# Reading a Dehydratase Binder One Substitution at a Time

A phenylalanine on one strand of the target is the landmark of this site: three residues of the binder's first helix gather around it. It belongs to a bacterial 3-hydroxyacyl-ACP dehydratase, an enzyme family that works in fatty acid synthesis. The binder is a 65-residue miniprotein whose first two helices supply most of the contacts.

Every structure and outcome here is computed, not measured; a prediction model expects these effects, and real binding may differ.

Target sequence: MLIENLFNIINKQKIAEGEFLINFNCNSKHIIFEGHFSNKPILPGVTMVQFVRESIEMLYNKKIKLISSKTVKFIHIIDPRIEQNLVLELKINYTDNNVYETRAIIKNDTTTFFQMRGNYAEF

Starting binder sequence: SMSDKEFKKNLKHLIPIIRELIKQGYDTDEIAKLVVRLFFDNYGVTPNKKQVKELKKVIKKLKKQ

Here is the predicted structure of the unmutated complex.
Amino acid sequence: MLIENLFNIINKQKIAEGEFLINFNCNSKHIIFEGHFSNKPILPGVTMVQFVRESIEMLYNKKIKLISSKTVKFIHIIDPRIEQNLVLELKINYTDNNVYETRAIIKNDTTTFFQMRGNYAEF
Amino acid sequence: SMSDKEFKKNLKHLIPIIRELIKQGYDTDEIAKLVVRLFFDNYGVTPNKKQVKELKKVIKKLKKQ
């Protein structure tokens, strides 16, 4: 897994071809939260970028790398002590050129925290 | 380690992420640390000291835009 013991996957659902919901939470006692940056003691947005890539690898059982990022938005701060039921929504178009065109959203019932559009390729 | 050419190519892929980190108020050193992590995660390699210095120059340039 991405950053050992940071994200706990609760369950995974395939809701359509290339469309997945992953329920997860964060280990609020993870060492990454002890090393906060610039008085921002919250989950660094970059870990969500890493989680998206690792989630695609898990779903497709492939090694992949990011080959372009089009949009990345850290919309709201995630406090791991509060957010107990997060959802990663993935929409993935696997092309004939072995590219995973990906749209990712991380949210709870009321709030969107993160959005990303990016393309990944197999190693 | 990666060549400077590979470094610049891979860095180009991460620019939108760097721009969002700047928007969130991270300073140059914080952004550099996070981007080094992304290099390892996405490409399996870590920028060397010269490449990190170049990364910081790119971050500072993007902050002025």

The landmark is the target's F74. Binder residues E20, L21 and Q24 on helix 1 pack against it, and E20 also packs on the target's V72 and K73. Further along helix 1, I17 packs on V49 and V72, while H13 meets I67 and S69. From helix 2, L34 and L38 cover the target's F37, V46 and V49, D41 forms a salt bridge with R53, and the side chains of N42 and Y43 hydrogen-bond to the backbone of L66. Each trial below changes the running best, which at first is this starting design.

## Trial 1: E20K

The substitution E20K, in helix 1, scores below the running best, which stays unchanged. E20 packs on the target's V72, K73 and F74, and its side chain hydrogen-bonds to the backbone of F74. The model cannot place K20 with confidence. A likely reason is charge: lysine brings a positive group near the target's K73, where glutamate offers a negative one.

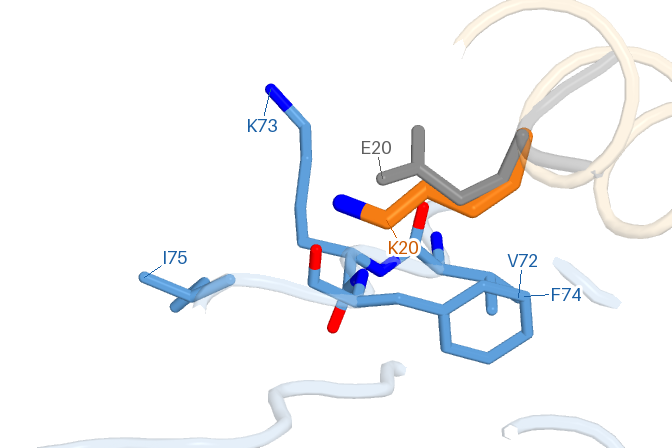
E20K on the binder, old side chain gray and new one orange, laid onto the earlier pose beside the target's V72, K73, F74 and I75 in blue. Dashes in these pictures mark polar contacts in a single prediction; some don't hold up in repeat predictions, and the text doesn't count them.

## Trial 2: R37M

R37M, in helix 2, leaves predicted affinity about where it was, and the running best keeps R37. The arginine packs on the target's I32; the methionine only brushes I3 and Q50, while the binder's Y43 gains packing on K65. Trading one modest contact for another plausibly accounts for the flat result.

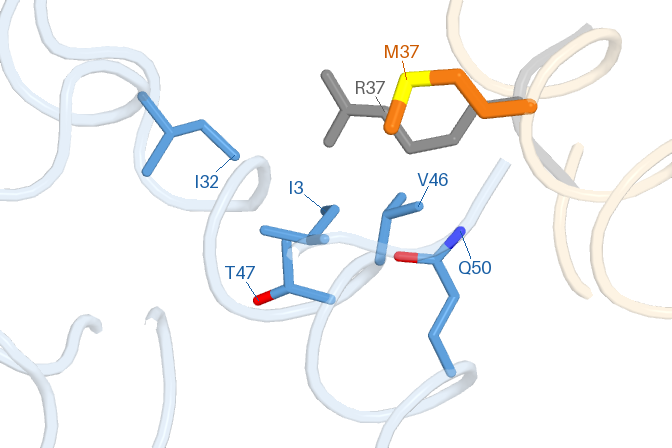
R37M on the binder, near the target's I3, I32, V46, T47 and Q50.

## Trial 3: L38I

Predicted affinity decreases with L38I, so L38 is retained. This helix 2 leucine packs on the target's V46 and V49, and the model finds no dependable position for the isoleucine. Both side chains are equally greasy and equal in size, so the inferred problem is shape: isoleucine branches closer to the backbone.

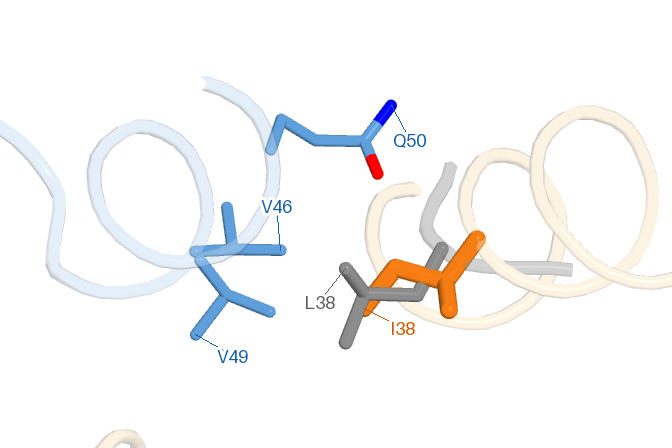
L38I on the binder, facing the target's V46, V49 and Q50.

## Trial 4: L14M

L14M, in helix 1, is predicted to destabilize the complex and is not carried forward. L14 makes only light contact with the target's L66 and S69, and M14 has no reliable placement. Contacts this slight don't explain the loss.

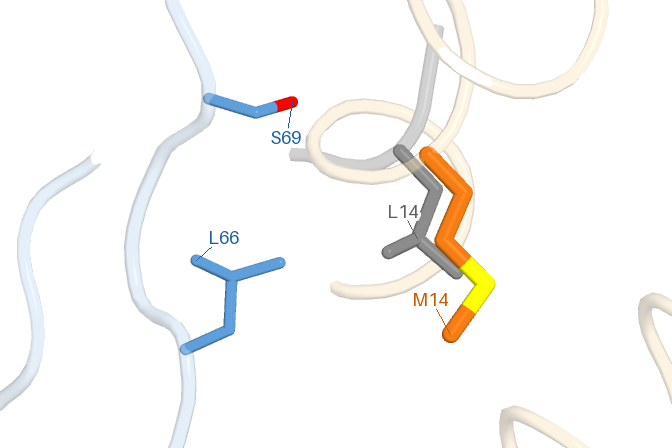
L14M on the binder, near the target's L66 and S69.

## Trial 5: E20N

At the position already tested with lysine, E20N also scores below the running best, and E20 stays. Asparagine is polar but shorter and uncharged, and its pose is uncertain, so the glutamate's contacts with V72, K73 and F74 cannot be counted on. Together with E20K, this suggests that a negative charge suits the neighborhood of the target's K73.

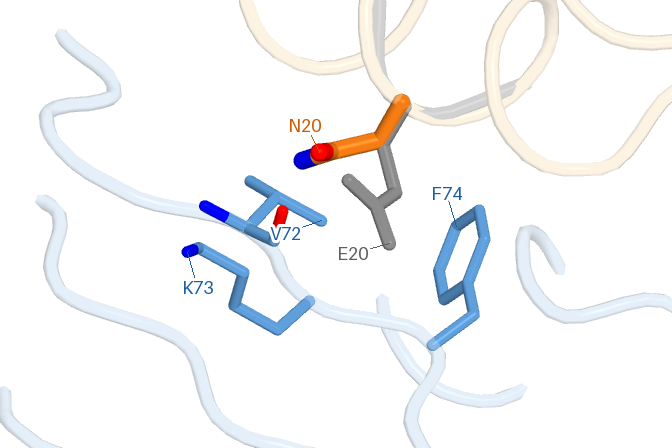
E20N on the binder, laid onto the earlier pose beside the target's V72, K73 and F74.

## Trial 6: Q24Y, R37K and D41R

This trio, one substitution in helix 1 and two in helix 2, lowers predicted affinity, and none of it is kept. Q24 packs on the target's F74 and hydrogen-bonds to its backbone through the side chain; R37 packs on I32; D41 packs on Q50 and pairs with R53. All three replacements lack a trustworthy pose. D41R would set arginine near arginine, a plausible source of repulsion, but the trial cannot separate its three parts.

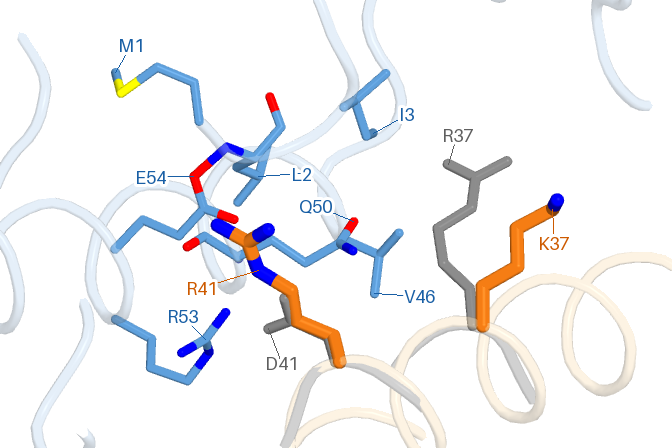
D41R and R37K on the binder, laid onto the earlier pose near the target's M1, L2, I3, V46, Q50, R53 and E54.

## Trial 7: R37Y

With R37Y the design scores below the running best, which still holds R37. The arginine's packing on the target's I32 gives way to a tyrosine that the model cannot settle. Since methionine is tolerated here, a rigid aromatic ring may be what fits poorly.

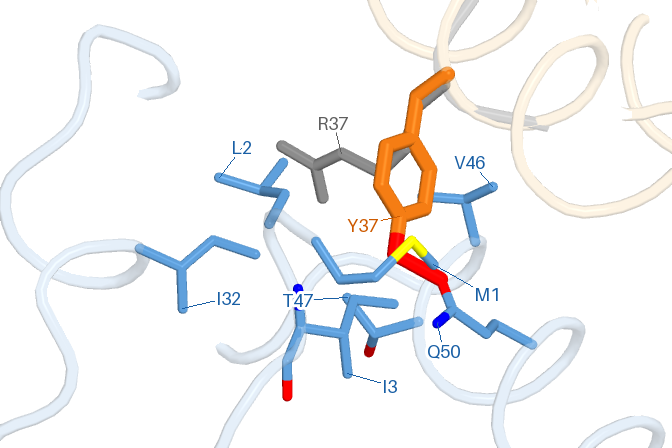
R37Y on the binder, near the target's M1, L2, I3, I32, V46, T47 and Q50.

## Trial 8: L34F

L34F, in helix 2, is predicted to destabilize the complex, and the leucine remains. L34 packs on the target's F37 and V46. Phenylalanine is also hydrophobic but bulkier, and its position is unclear; the inference is that this space suits a leucine-sized side chain better.

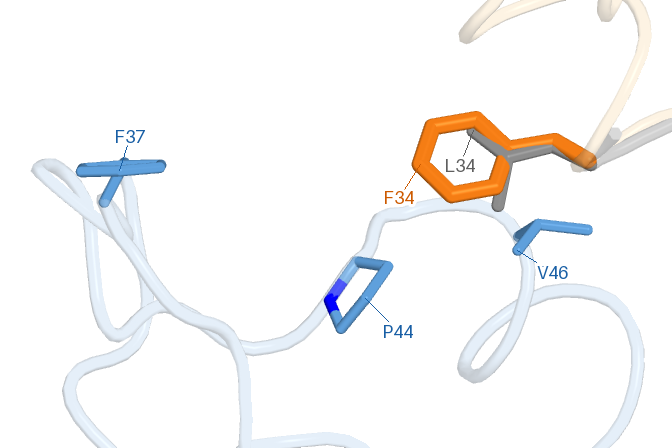
L34F on the binder, against the target's F37, P44 and V46.

## Trial 9: Q24E

Predicted affinity increases with Q24E, and E24 joins the running best. The side chain keeps its packing on the target's F74, adds P41, and moves its hydrogen bond from the backbone of F74 to that of G45. Elsewhere, Y43 gains packing on K65, while D41 gives up Q50 and its salt bridge with R53 for a hydrogen bond to the backbone of L2. Glutamate nearly matches glutamine in size, so the added negative charge is the likely source of the gain, though the contacts shift in both directions.

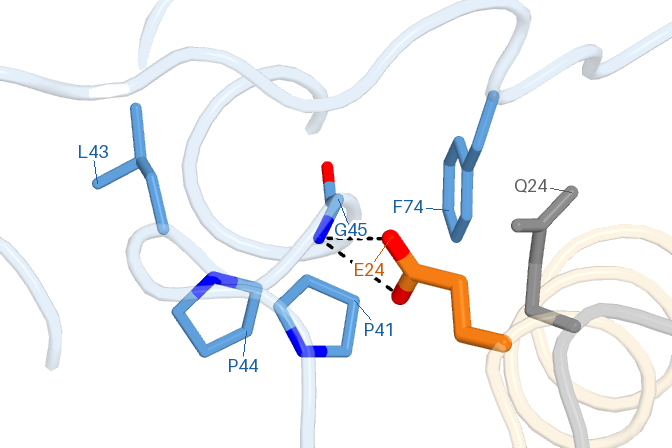
Q24E on the binder, beside the target's P41, L43, P44, G45 and F74.

## Trial 10: I17M

I17M, in helix 1, scores far below the running best, and I17 stays. The isoleucine packs on the target's V49 and V72, joining helix to strand. Methionine is also hydrophobic but longer and unbranched, and the model does not place it confidently. A compact, branched side chain may simply fill this spot better.

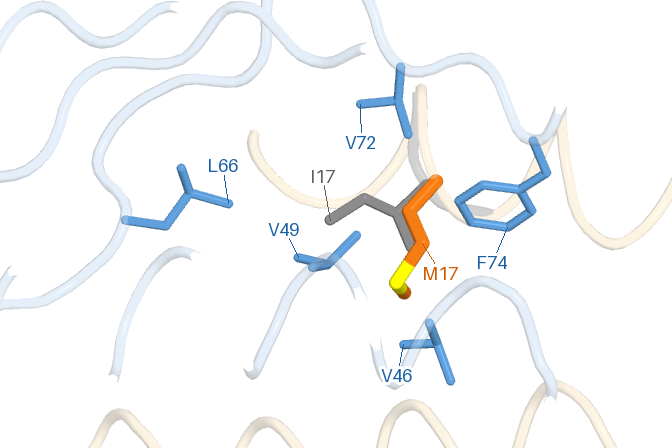
I17M on the binder, laid onto the earlier pose near the target's V46, V49, L66, V72 and F74.

## Trial 11: L21T

L21T, in helix 1, is predicted to stabilize the complex by a large margin, and T21 enters the running best beside E24. L21 packs on the target's V46 and F74; the threonine touches both only lightly. Meanwhile L34 gains packing on P44, and D41 regains Q50 and its salt bridge with R53, losing the hydrogen bond to L2. One inference is that a smaller side chain lets its neighbors settle better, but the direct contacts alone do not explain so large a gain.

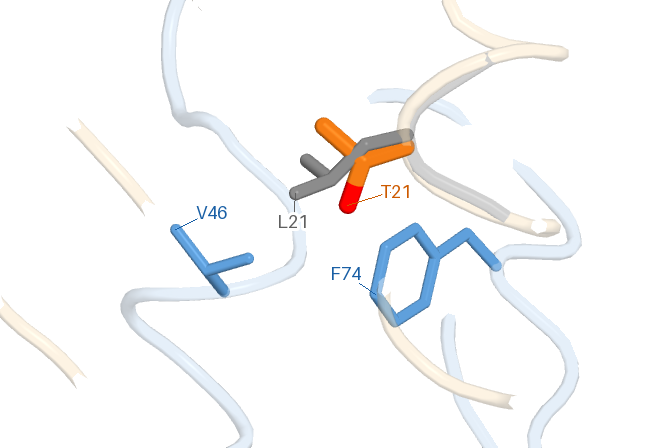
L21T on the binder, near the target's V46 and F74.

## Trial 12: I17V, E20R and E24Y

Together, these three helix 1 substitutions put the design far below the running best, and all are dropped. They replace I17's packing on the target's V49 and V72, E20's contacts with V72, K73 and F74, and E24's hold on G45 and F74. None of the new side chains has a firm pose. Two negative charges disappear and a positive one arrives near K73, which may contribute, but the shares of the three cannot be separated.

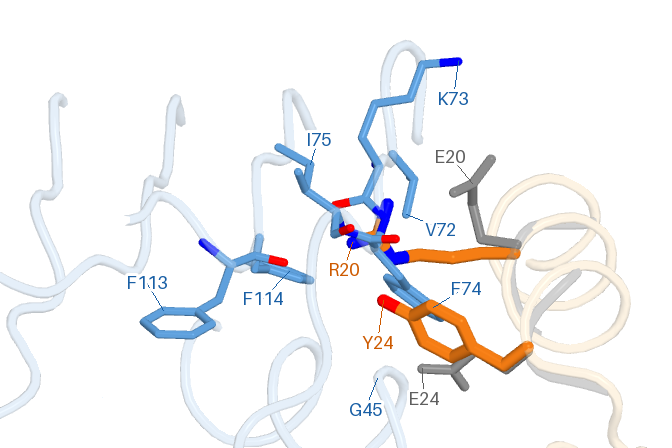
E20R and E24Y on the binder, laid onto the earlier pose near the target's G45, V72, K73, F74, I75, F113 and F114.

## Trial 13: F40L

F40L, in helix 2, makes no clear difference to predicted affinity, and the running best keeps F40. The phenylalanine packs on the target's M1, whereas the smaller leucine holds no lasting contact. The M1 contact therefore seems to contribute little.

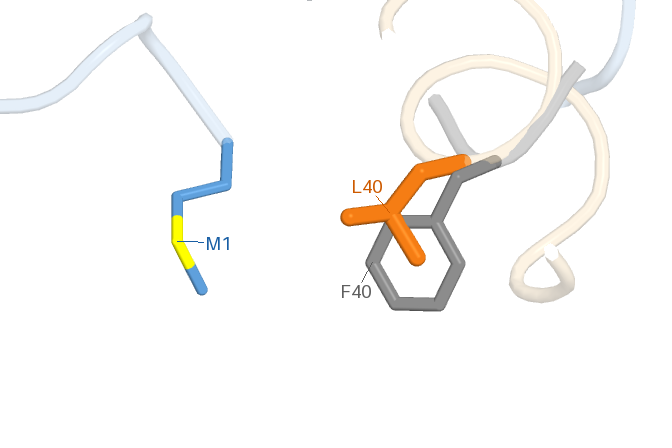
F40L on the binder, near the target's M1.

## Trial 14: H13Y

H13Y, in helix 1, scores level with the running best, which retains H13. Both side chains pack on the target's I67, and the binder's backbone at this position still hydrogen-bonds to S69. Only the histidine side chain's hydrogen bond to the backbone of I67 is lost, so that bond is probably not essential.

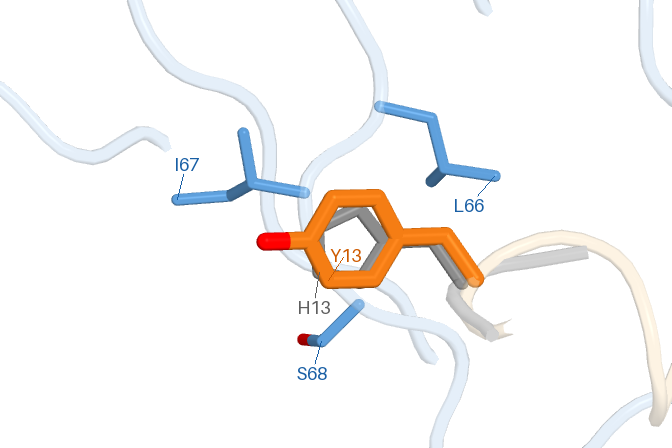
H13Y on the binder, across from the target's L66, I67 and S68.

## Trial 15: H13I, R37M and F40L

Predicted affinity increases when these three are combined, and all of them enter the running best. I13 packs on the target's L66, I67 and S68 and keeps the backbone hydrogen bond to S69. M37 lightly touches I32 and Q50, where R37 had no lasting contact by this stage; L40 again makes none. D41 adds packing on R53, while P16 loses S69. R37M and F40L each changed little alone, on earlier backgrounds, so the hydrophobic I13 may matter most, but H13I is never tested by itself.

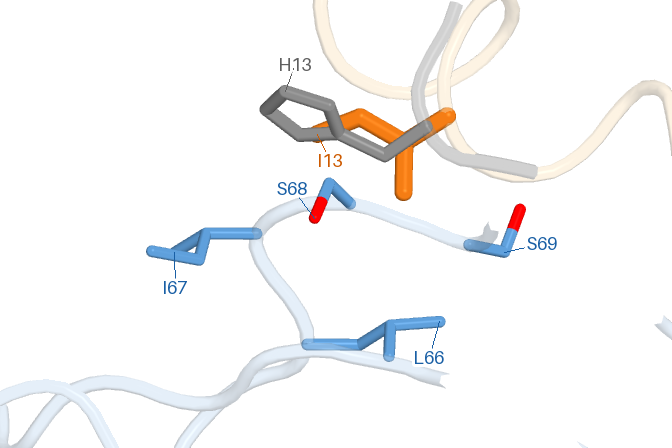
H13I on the binder, along the target's L66, I67, S68 and S69.

## Trial 16: E30I

E30I, at the start of helix 2, brings no meaningful change, and the running best keeps E30. The glutamate packs on the target's F37; the isoleucine does the same and adds H36. That extra contact appears to be worth little, perhaps because the lost charge offsets it.

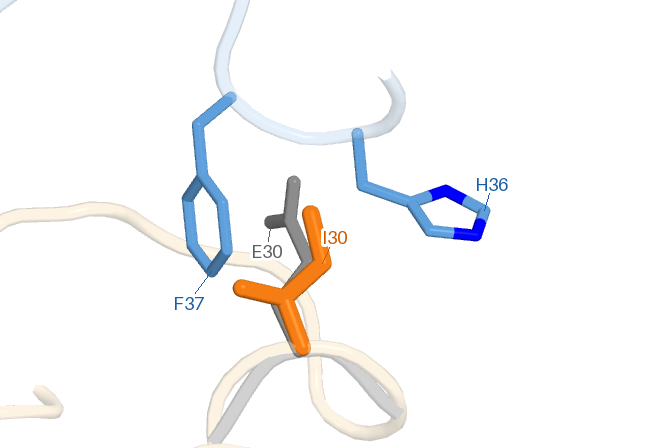
E30I on the binder, beside the target's H36 and F37.

## The best design

The overall best is the design from trial 15, carrying H13I, L21T, Q24E, R37M and F40L. Its predicted affinity is far above that of the start, and its modelled interface is confident.

Final binder sequence: SMSDKEFKKNLKILIPIIRETIKEGYDTDEIAKLVVMLFLDNYGVTPNKKQVKELKKVIKKLKKQ

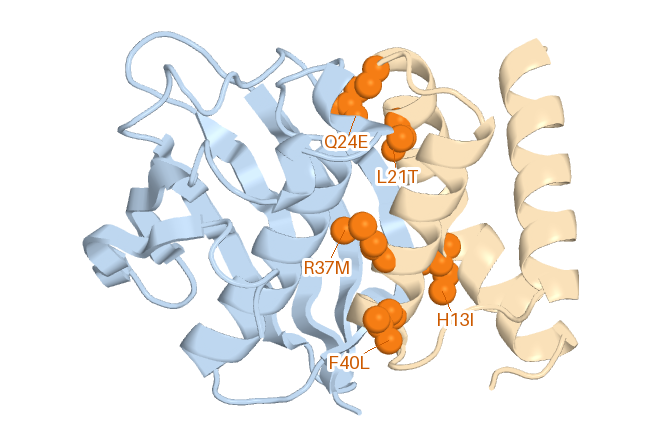
The whole complex, target pale blue and binder pale orange, with the side chains that differ from the start as orange spheres.

## What this target wants from a binder

The predictions favor a helix 1 that is negative near the target's K73 and F74. Glutamate at 20 outperforms lysine and asparagine, and glutamate at 24 outperforms glutamine; tyrosine at 24 appears only in losing combinations. Between them, a small threonine at 21 is favored over leucine, for reasons the contacts leave partly open.

Hydrophobic contacts favor particular shapes. Isoleucine at 17 suits V49 and V72 better than methionine does, with valine tested only in a group. Leucines at 34 and 38 suit F37, V46 and V49 better than the phenylalanine and isoleucine tried there. At 13, isoleucine along L66, I67 and S68 looks promising, though its gain is shared with two other substitutions.

On helix 2, D41 faces R53 as a salt-bridge partner, and arginine there appears only in a losing trio. N42 and Y43, never varied, hold the backbone of L66. Positions 30, 37 and 40 are more forgiving, although tyrosine at 37 is disfavored. The predictions advise against positive charge near K73, added bulk against F37 and V46, and judging a substitution by its number of contacts alone.